Antibody substitutions against a bacterial nucleoside phosphorylase

The target was a bacterial pyrimidine/purine nucleoside phosphorylase.

Target sequence: MDFTNATIIKKANVYFDGKVSSRTVVLPSGERKTLGFMMPGEYVFGTDAPELMELLAGQAEVRLKEEDPPKTYREGDTFSVPGKSSYSIRAITCLDYCCSYL

Starting antibody Fv, numbered sequentially along each chain: VH: QVQLVQSGAEVKKPGSSVKVSCKASGGDLSDFAIGWVRQAPGQGLEWVGSVDPFFDIRNYARKFQGRVTITADKSSNIAYMELTSLRFEDTAVYYCARILYYATRSRSRASSSHMRVWGQGTTVTVSS VL: QSALTQPPSASGSPGQSVTISCTGTYNAFLEGAPFSWYQQHAGKVPKLMIFENSIRRSGVPDRFSGSKSGNTASLTVSGLQAEDEADYYCSSSAYGNSHIVFGGGTKLTVL

Backbone model:
Amino acid sequence: MDFTNATIIKKANVYFDGKVSSRTVVLPSGERKTLGFMMPGEYVFGTDAPELMELLAGQAEVRLKEEDPPKTYREGDTFSVPGKSSYSIRAITCLDYCCSYL
Amino acid sequence: QVQLVQSGAEVKKPGSSVKVSCKASGGDLSDFAIGWVRQAPGQGLEWVGSVDPFFDIRNYARKFQGRVTITADKSSNIAYMELTSLRFEDTAVYYCARILYYATRSRSRASSSHMRVWGQGTTVTVSS
Amino acid sequence: QSALTQPPSASGSPGQSVTISCTGTYNAFLEGAPFSWYQQHAGKVPKLMIFENSIRRSGVPDRFSGSKSGNTASLTVSGLQAEDEADYYCSSSAYGNSHIVFGGGTKLTVL
Repeated sequence: MDFTNATIIKKANVYFDGKVSSRTVVLPSGERKTLGFMMPGEYVFGTDAPELMELLAGQAEVRLKEEDPPKTYREGDTFSVPGKSSYSIRAITCLDYCCSYL
Repeated sequence: QVQLVQSGAEVKKPGSSVKVSCKASGGDLSDFAIGWVRQAPGQGLEWVGSVDPFFDIRNYARKFQGRVTITADKSSNIAYMELTSLRFEDTAVYYCARILYYATRSRSRASSSHMRVWGQGTTVTVSS
Repeated sequence: QSALTQPPSASGSPGQSVTISCTGTYNAFLEGAPFSWYQQHAGKVPKLMIFENSIRRSGVPDRFSGSKSGNTASLTVSGLQAEDEADYYCSSSAYGNSHIVFGGGTKLTVL
């Protein structure tokens, strides 16, 4: 579902020399989200606040703990990450995603 | 579950070349970068270079520029490091390792990398 | 010309704490880049212990801790055990994520 009446922060968030990038949007409620794009590859993201990741396009394998078997996610799927934690994500394809900060 | 298995030990003469292989299993080499690190006897770890198969980007430490070629064969899931014009000081254990990229949302434009998965190492001895 | 400087050795008795320093030089080291620490027992492959200055890899005992102040990273091993006797290397980035640099290594001896 598209966002309406959102504030869009012009300056991009850039990670890994541009392999991952996003834009921050703030909804009228004050809720903050990032709309992002990942090139194929494997990345580890640390969390401060808890995160809800929603895949908008593409496929990925995700581990919340290094020892876990990977779980495959695709368009329409979501996963949650606890705050002050981390996860690894392998973008099998280019990924289009929305990350919510809870 | 990614594992890296390297080719066996090599004994080479000065002026020759060596090509070390690094086969990935439990993961697709096309999806991650491979770095190469060497360690001469009694010495520390030294960065040699890397290949990122997706972008086809190869980066070599300045010391090795012109003598090293690092490649990835995505179809066989094998990465290679070739070092030419071998010298006695090239005697070392050569490791391959999977490069993992790390960032937090708060540190945009300041991400990092590290190596969690290492091959077993390949001893290259250069002697006359 | 190492971008990261470590003391060549450190020692402690069982149960004590030992801190190993790692200082980046301004010219060759990517300022602000996080540090990682690797442990290497004699004849073994290096093992990642700490990344992002202070985050322990899964399975690493909590007696290993890392910190950073300015361009100096520190690895502290508390409750020192005989098995901690190994070489320890810091690492960080130079000129981007794909160019990794290592310190010269610190041999930790458990007395």

All structures and binding effects here were computed, and none was tested experimentally.

1. With heavy-chain F54Y and Y101I and light-chain N97A, predicted binding came out about equal to the starting design, which remained the reference. In CDR-H3, isoleucine still lay against target F16 but lost tyrosine's hydrogen bond to K19 and backbone bond to V44. In CDR-H2, Y54 only grazed target M39 and P40. The contacts did not explain why these losses were tolerated.

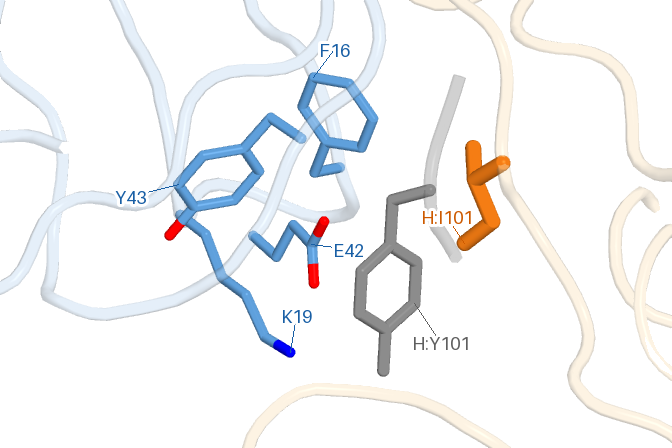
Heavy-chain Y101I with target F16, K19, E42 and Y43; old side chains are gray, new ones orange and target residues blue. Dashes in these pictures mark polar contacts in a single prediction; a bond that most other predictions lack is treated as absent in the text.

2. After heavy-chain D52G, R98Y and Y101M, modelled binding remained comparable, and the reference stood. Glycine gave up a salt bridge to target K19, and Y98 reduced another, with target E42, to a hydrogen bond. Methionine kept the backbone bond to target V44 and touched both F16 and Y43, perhaps compensating.

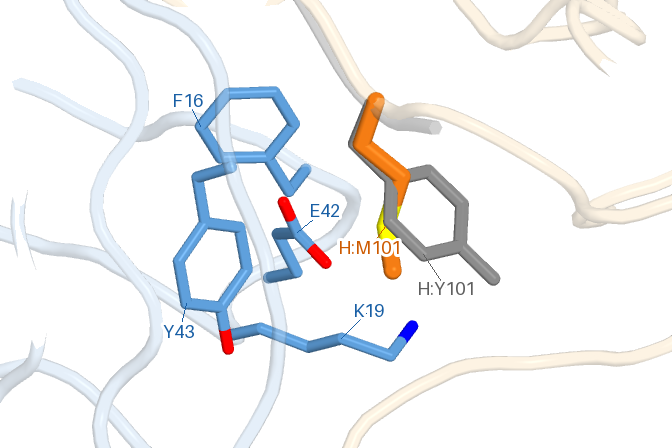
Heavy-chain Y101M beside target F16, K19, E42 and Y43.

3. Heavy-chain Y102F and S108T brought no predicted change in engagement and were not kept. Phenylalanine covered target V44 and G46 as tyrosine had, adding F45, so the hydroxyl seemed dispensable. Threonine preserved serine's hydrogen bond to the target V14 backbone.

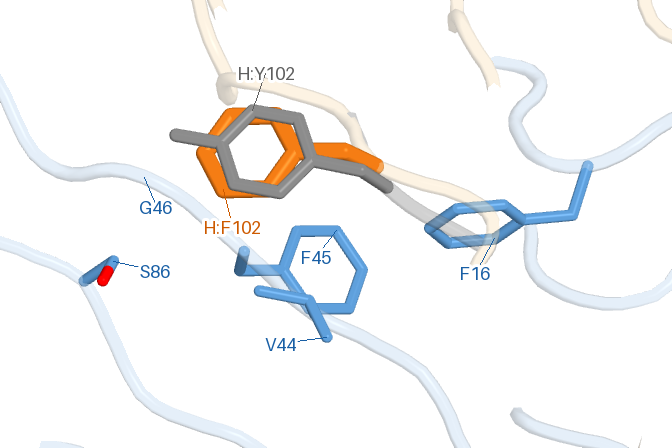
Heavy-chain Y102F with target F16, V44, F45, G46 and S86.

4. With heavy-chain D31Q and A103G, predicted binding came out far weaker than for the reference, and the complex could not be placed reliably. D31, in CDR-H1, had formed a salt bridge with target R90. A103 had nestled among target Y15, F16 and F45 while pairing its backbone with V44 and G46. Losing the charge or trading the methyl for a flexible glycine could each have been responsible.

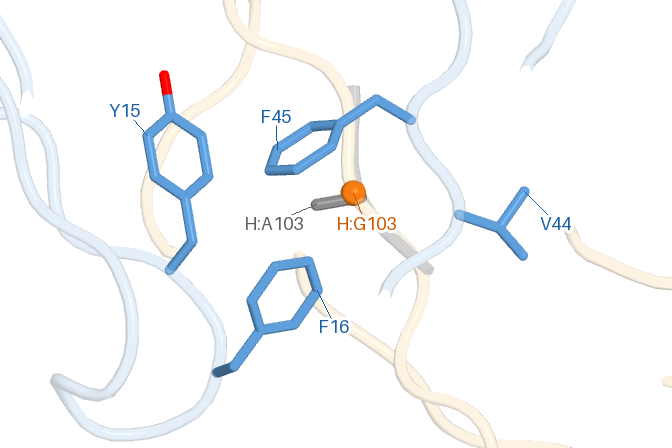
Heavy-chain A103G among target Y15, F16, V44 and F45.

5. Modelled binding improved after heavy-chain T104N and R105P, and this design became the reference. Asparagine added a hydrogen bond to target D48. Proline surrendered arginine's salt bridge to target E51 and its hydrogen bonds, resting instead against Y15 and F45. Heavy-chain S106 and R107 now reached target D48 too, suggesting that the pair had favorably reshaped the loop.

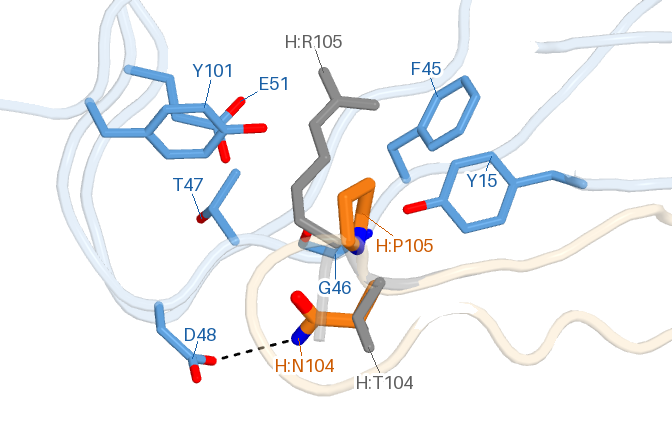
Heavy-chain R105P and T104N near target Y15, F45, G46, D48 and E51.

6. The predicted outcome of heavy-chain Y101L and S111D was an improvement, and both joined the reference. Leucine kept the contacts with target F16 and Y43 and the backbone bond to V44. Aspartate, like serine, hydrogen-bonded to the target F16 backbone. With the partners unchanged, the contacts left the gain unexplained.

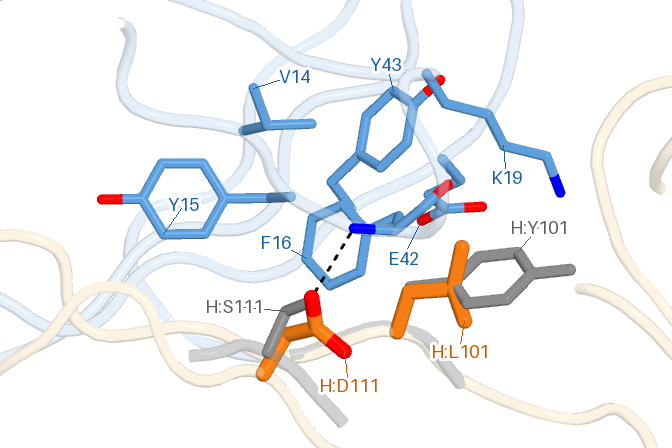
Heavy-chain Y101L and S111D with target Y15, F16, K19 and Y43.

7. With heavy-chain P105L and S112Y, predicted binding came out weaker than for the reference. Position 112 still only brushed target F16. Leucine reached further, to target Y97, and gained backbone hydrogen bonds, but heavy-chain S106 and R107 no longer fitted snugly against target D48. Proline's rigidity may have mattered more than the added contacts.

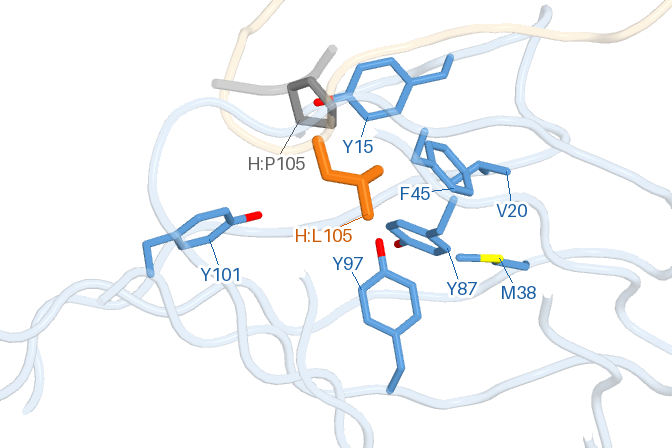
Heavy-chain P105L among target Y15, F45, Y97 and Y101.

8. Modelled binding deteriorated after heavy-chain R107N and light-chain R57P. Asparagine still touched target D48 but could not form arginine's salt bridge, while proline in CDR-L2 abandoned the bridge to target E66. Both removed a positive charge facing an acidic loop, a plausible shared cause.

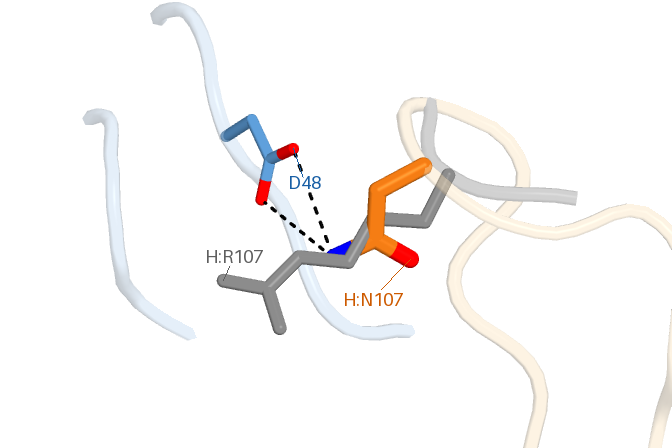
Heavy-chain R107N next to target D48.

9. The predicted outcome of heavy-chain R98H and P105I was a large loss. Histidine, usually uncharged, offered target E42 a hydrogen bond in place of a salt bridge. Isoleucine bonded to target Y15 through its backbone but lost proline's nonpolar contact with Y15 and F45. Since round 2 had tolerated losing the same bridge, suspicion leaned toward position 105.

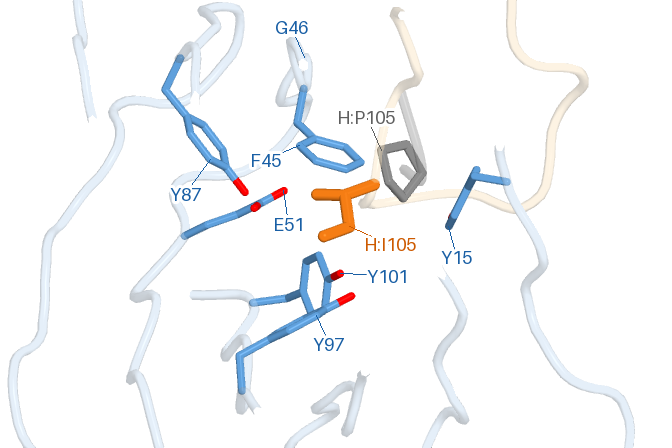
Heavy-chain P105I near target Y15, F45, Y97 and Y101.

10. With heavy-chain D52G and L101F, predicted binding came out far weaker, with no dependable binding arrangement. D52 had paired with target K19, and L101 had lain against target F16 and Y43. Earlier designs had tolerated both glycine at 52 and an aromatic ring at 101, so the cause may have been this combination or the altered loop.

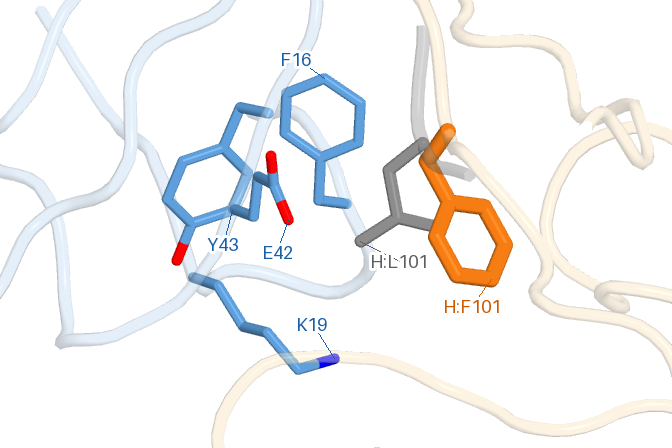
Heavy-chain L101F beside target F16, K19, E42 and Y43.

11. Modelled binding deteriorated sharply after heavy-chain F54D, F55G and P105I. D54 took over the salt bridge to target K19 from heavy-chain D52, while glycine removed the ring that had leaned on that lysine. Isoleucine touched target F45, Y97 and Y101 but left Y15. Replacing the proline had again accompanied a loss, though never alone.

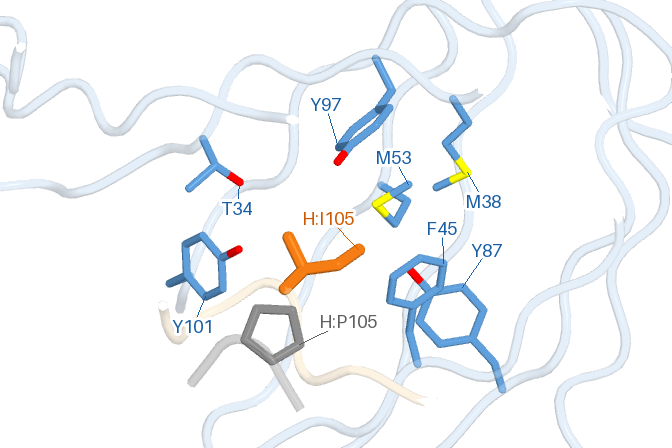
Heavy-chain P105I with target M38, F45, Y97 and Y101.

12. The predicted outcome of heavy-chain R107E and R109V with light-chain S58R was a loss. Glutamate put a negative charge beside target D48, turning attraction into likely repulsion. Valine lost arginine's contacts with target K11 and N13. Light-chain R58 upgraded a hydrogen bond with target E67 to a salt bridge, apparently too little to compensate.

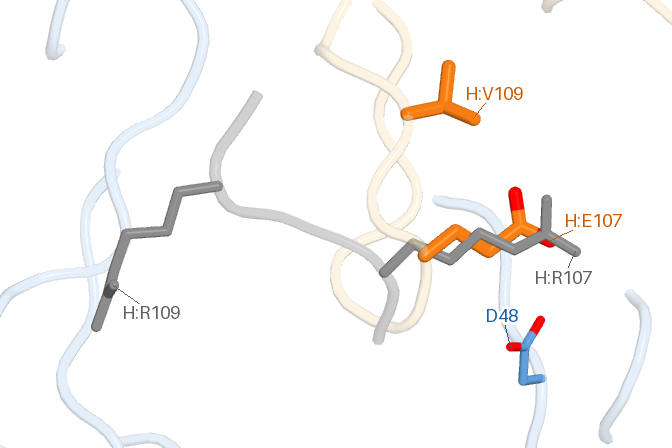
Heavy-chain R109V and R107E with target D48, the old binder laid onto the new pose.

13. With heavy-chain Y102R, N104Y and S106K, predicted binding came out far weaker, and no trustworthy complex emerged. The original residues had lined target V44, G46 and D48, with N104 hydrogen-bonding to the last. Long or bulky replacements may have crowded this close approach to the strand.

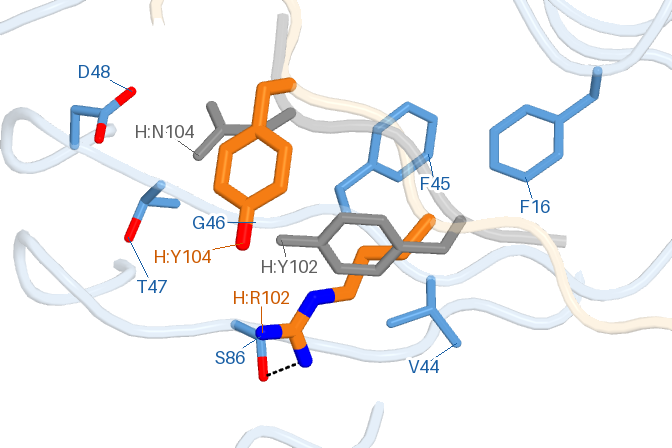
Heavy-chain Y102R and N104Y along target V44, F45, G46 and D48.

14. Modelled binding improved after heavy-chain L100T and S108Q with light-chain F29D, and all entered the reference. Threonine touched target V44 as leucine had, and neither Q108 nor D29 held a lasting contact. The interface offered no clear explanation, although threonine's preference for extended backbones might have helped.

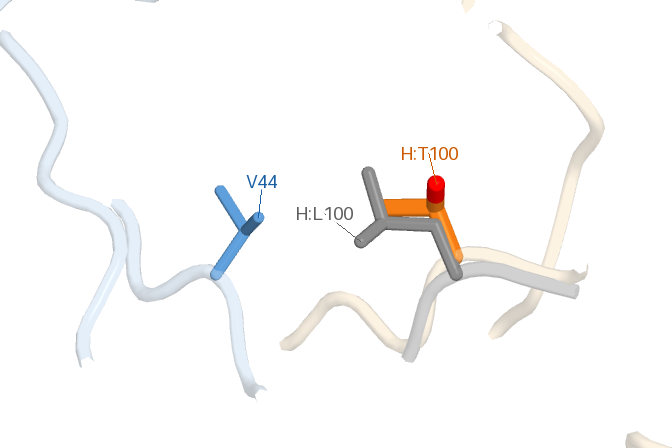
Heavy-chain L100T against target V44.

15. The predicted outcome of heavy-chain D31H, D111K and S112L was a large loss. Histidine touched target P40 but forfeited the R90 salt bridge and E42 backbone bond. Lysine lost aspartate's hydrogen bond to the target F16 backbone, and L112 made no stable contact. As in round 4, removing heavy-chain D31 coincided with a steep decline, suggesting it was an anchor.

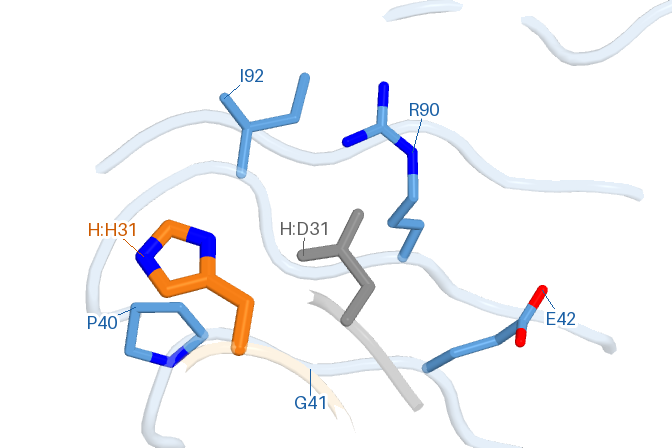
Heavy-chain D31H near target P40, G41, E42 and R90.

16. With heavy-chain D52E and Y102W and light-chain N97W, predicted binding came out weaker, and the reference stood. Glutamate kept the salt bridge to target K19, and W102 added target S86. In CDR-L3, W97 reached target F16, D17 and K19, while heavy-chain F55 lost its contact with that lysine. The larger side chains may have competed for space.

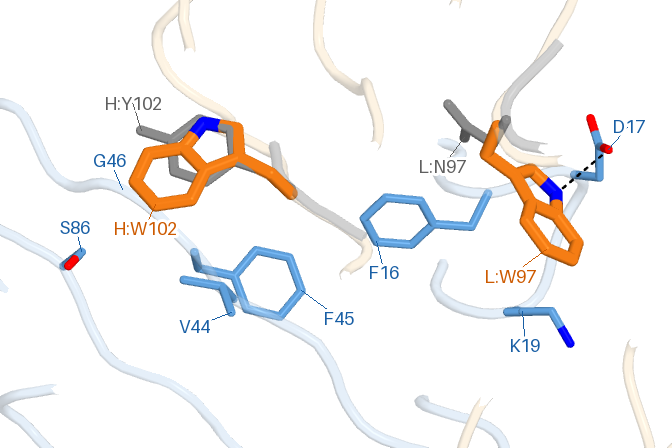
Heavy-chain Y102W and light-chain N97W with target F16, D17, K19, V44 and S86.

The best design came from round 14 and was predicted to bind far better than the start. It carried heavy-chain L100T, Y101L, T104N, R105P, S108Q and S111D, plus light-chain F29D.

Final sequence: VH: QVQLVQSGAEVKKPGSSVKVSCKASGGDLSDFAIGWVRQAPGQGLEWVGSVDPFFDIRNYARKFQGRVTITADKSSNIAYMELTSLRFEDTAVYYCARITLYANPSRQRADSSHMRVWGQGTTVTVSS VL: QSALTQPPSASGSPGQSVTISCTGTYNADLEGAPFSWYQQHAGKVPKLMIFENSIRRSGVPDRFSGSKSGNTASLTVSGLQAEDEADYYCSSSAYGNSHIVFGGGTKLTVL

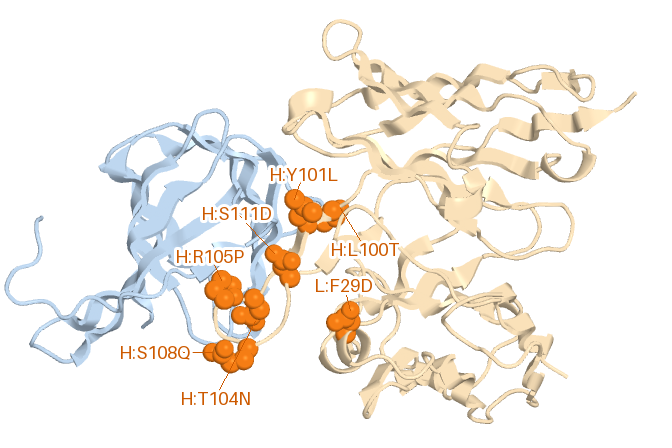
The final complex, with the target pale blue, the binder pale orange and side chains differing from the start as orange spheres.

Because substitutions always came in groups, the preferences of individual positions remained inferences. The predictions favored a CDR-H3 whose backbone paired with target V44 and G46 and whose side chains fitted compactly against Y15, F16, Y43 and F45. On the heavy chain, that meant threonine at 100, leucine at 101, tyrosine or phenylalanine at 102, alanine at 103 and proline at 105, with asparagine at 104 bonding to target D48 and aspartate at 111 to the target F16 backbone.

Around that core, they favored complementary charges: heavy-chain D31 for target R90, D52 for K19, R98 for E42 and R107 for D48, with heavy-chain R116 and light-chain R57 for target E66. They argued against removing heavy-chain D31, replacing the proline with leucine or isoleucine, placing an acid opposite target D48, or adding bulk along the paired strand, even where it brought extra contacts.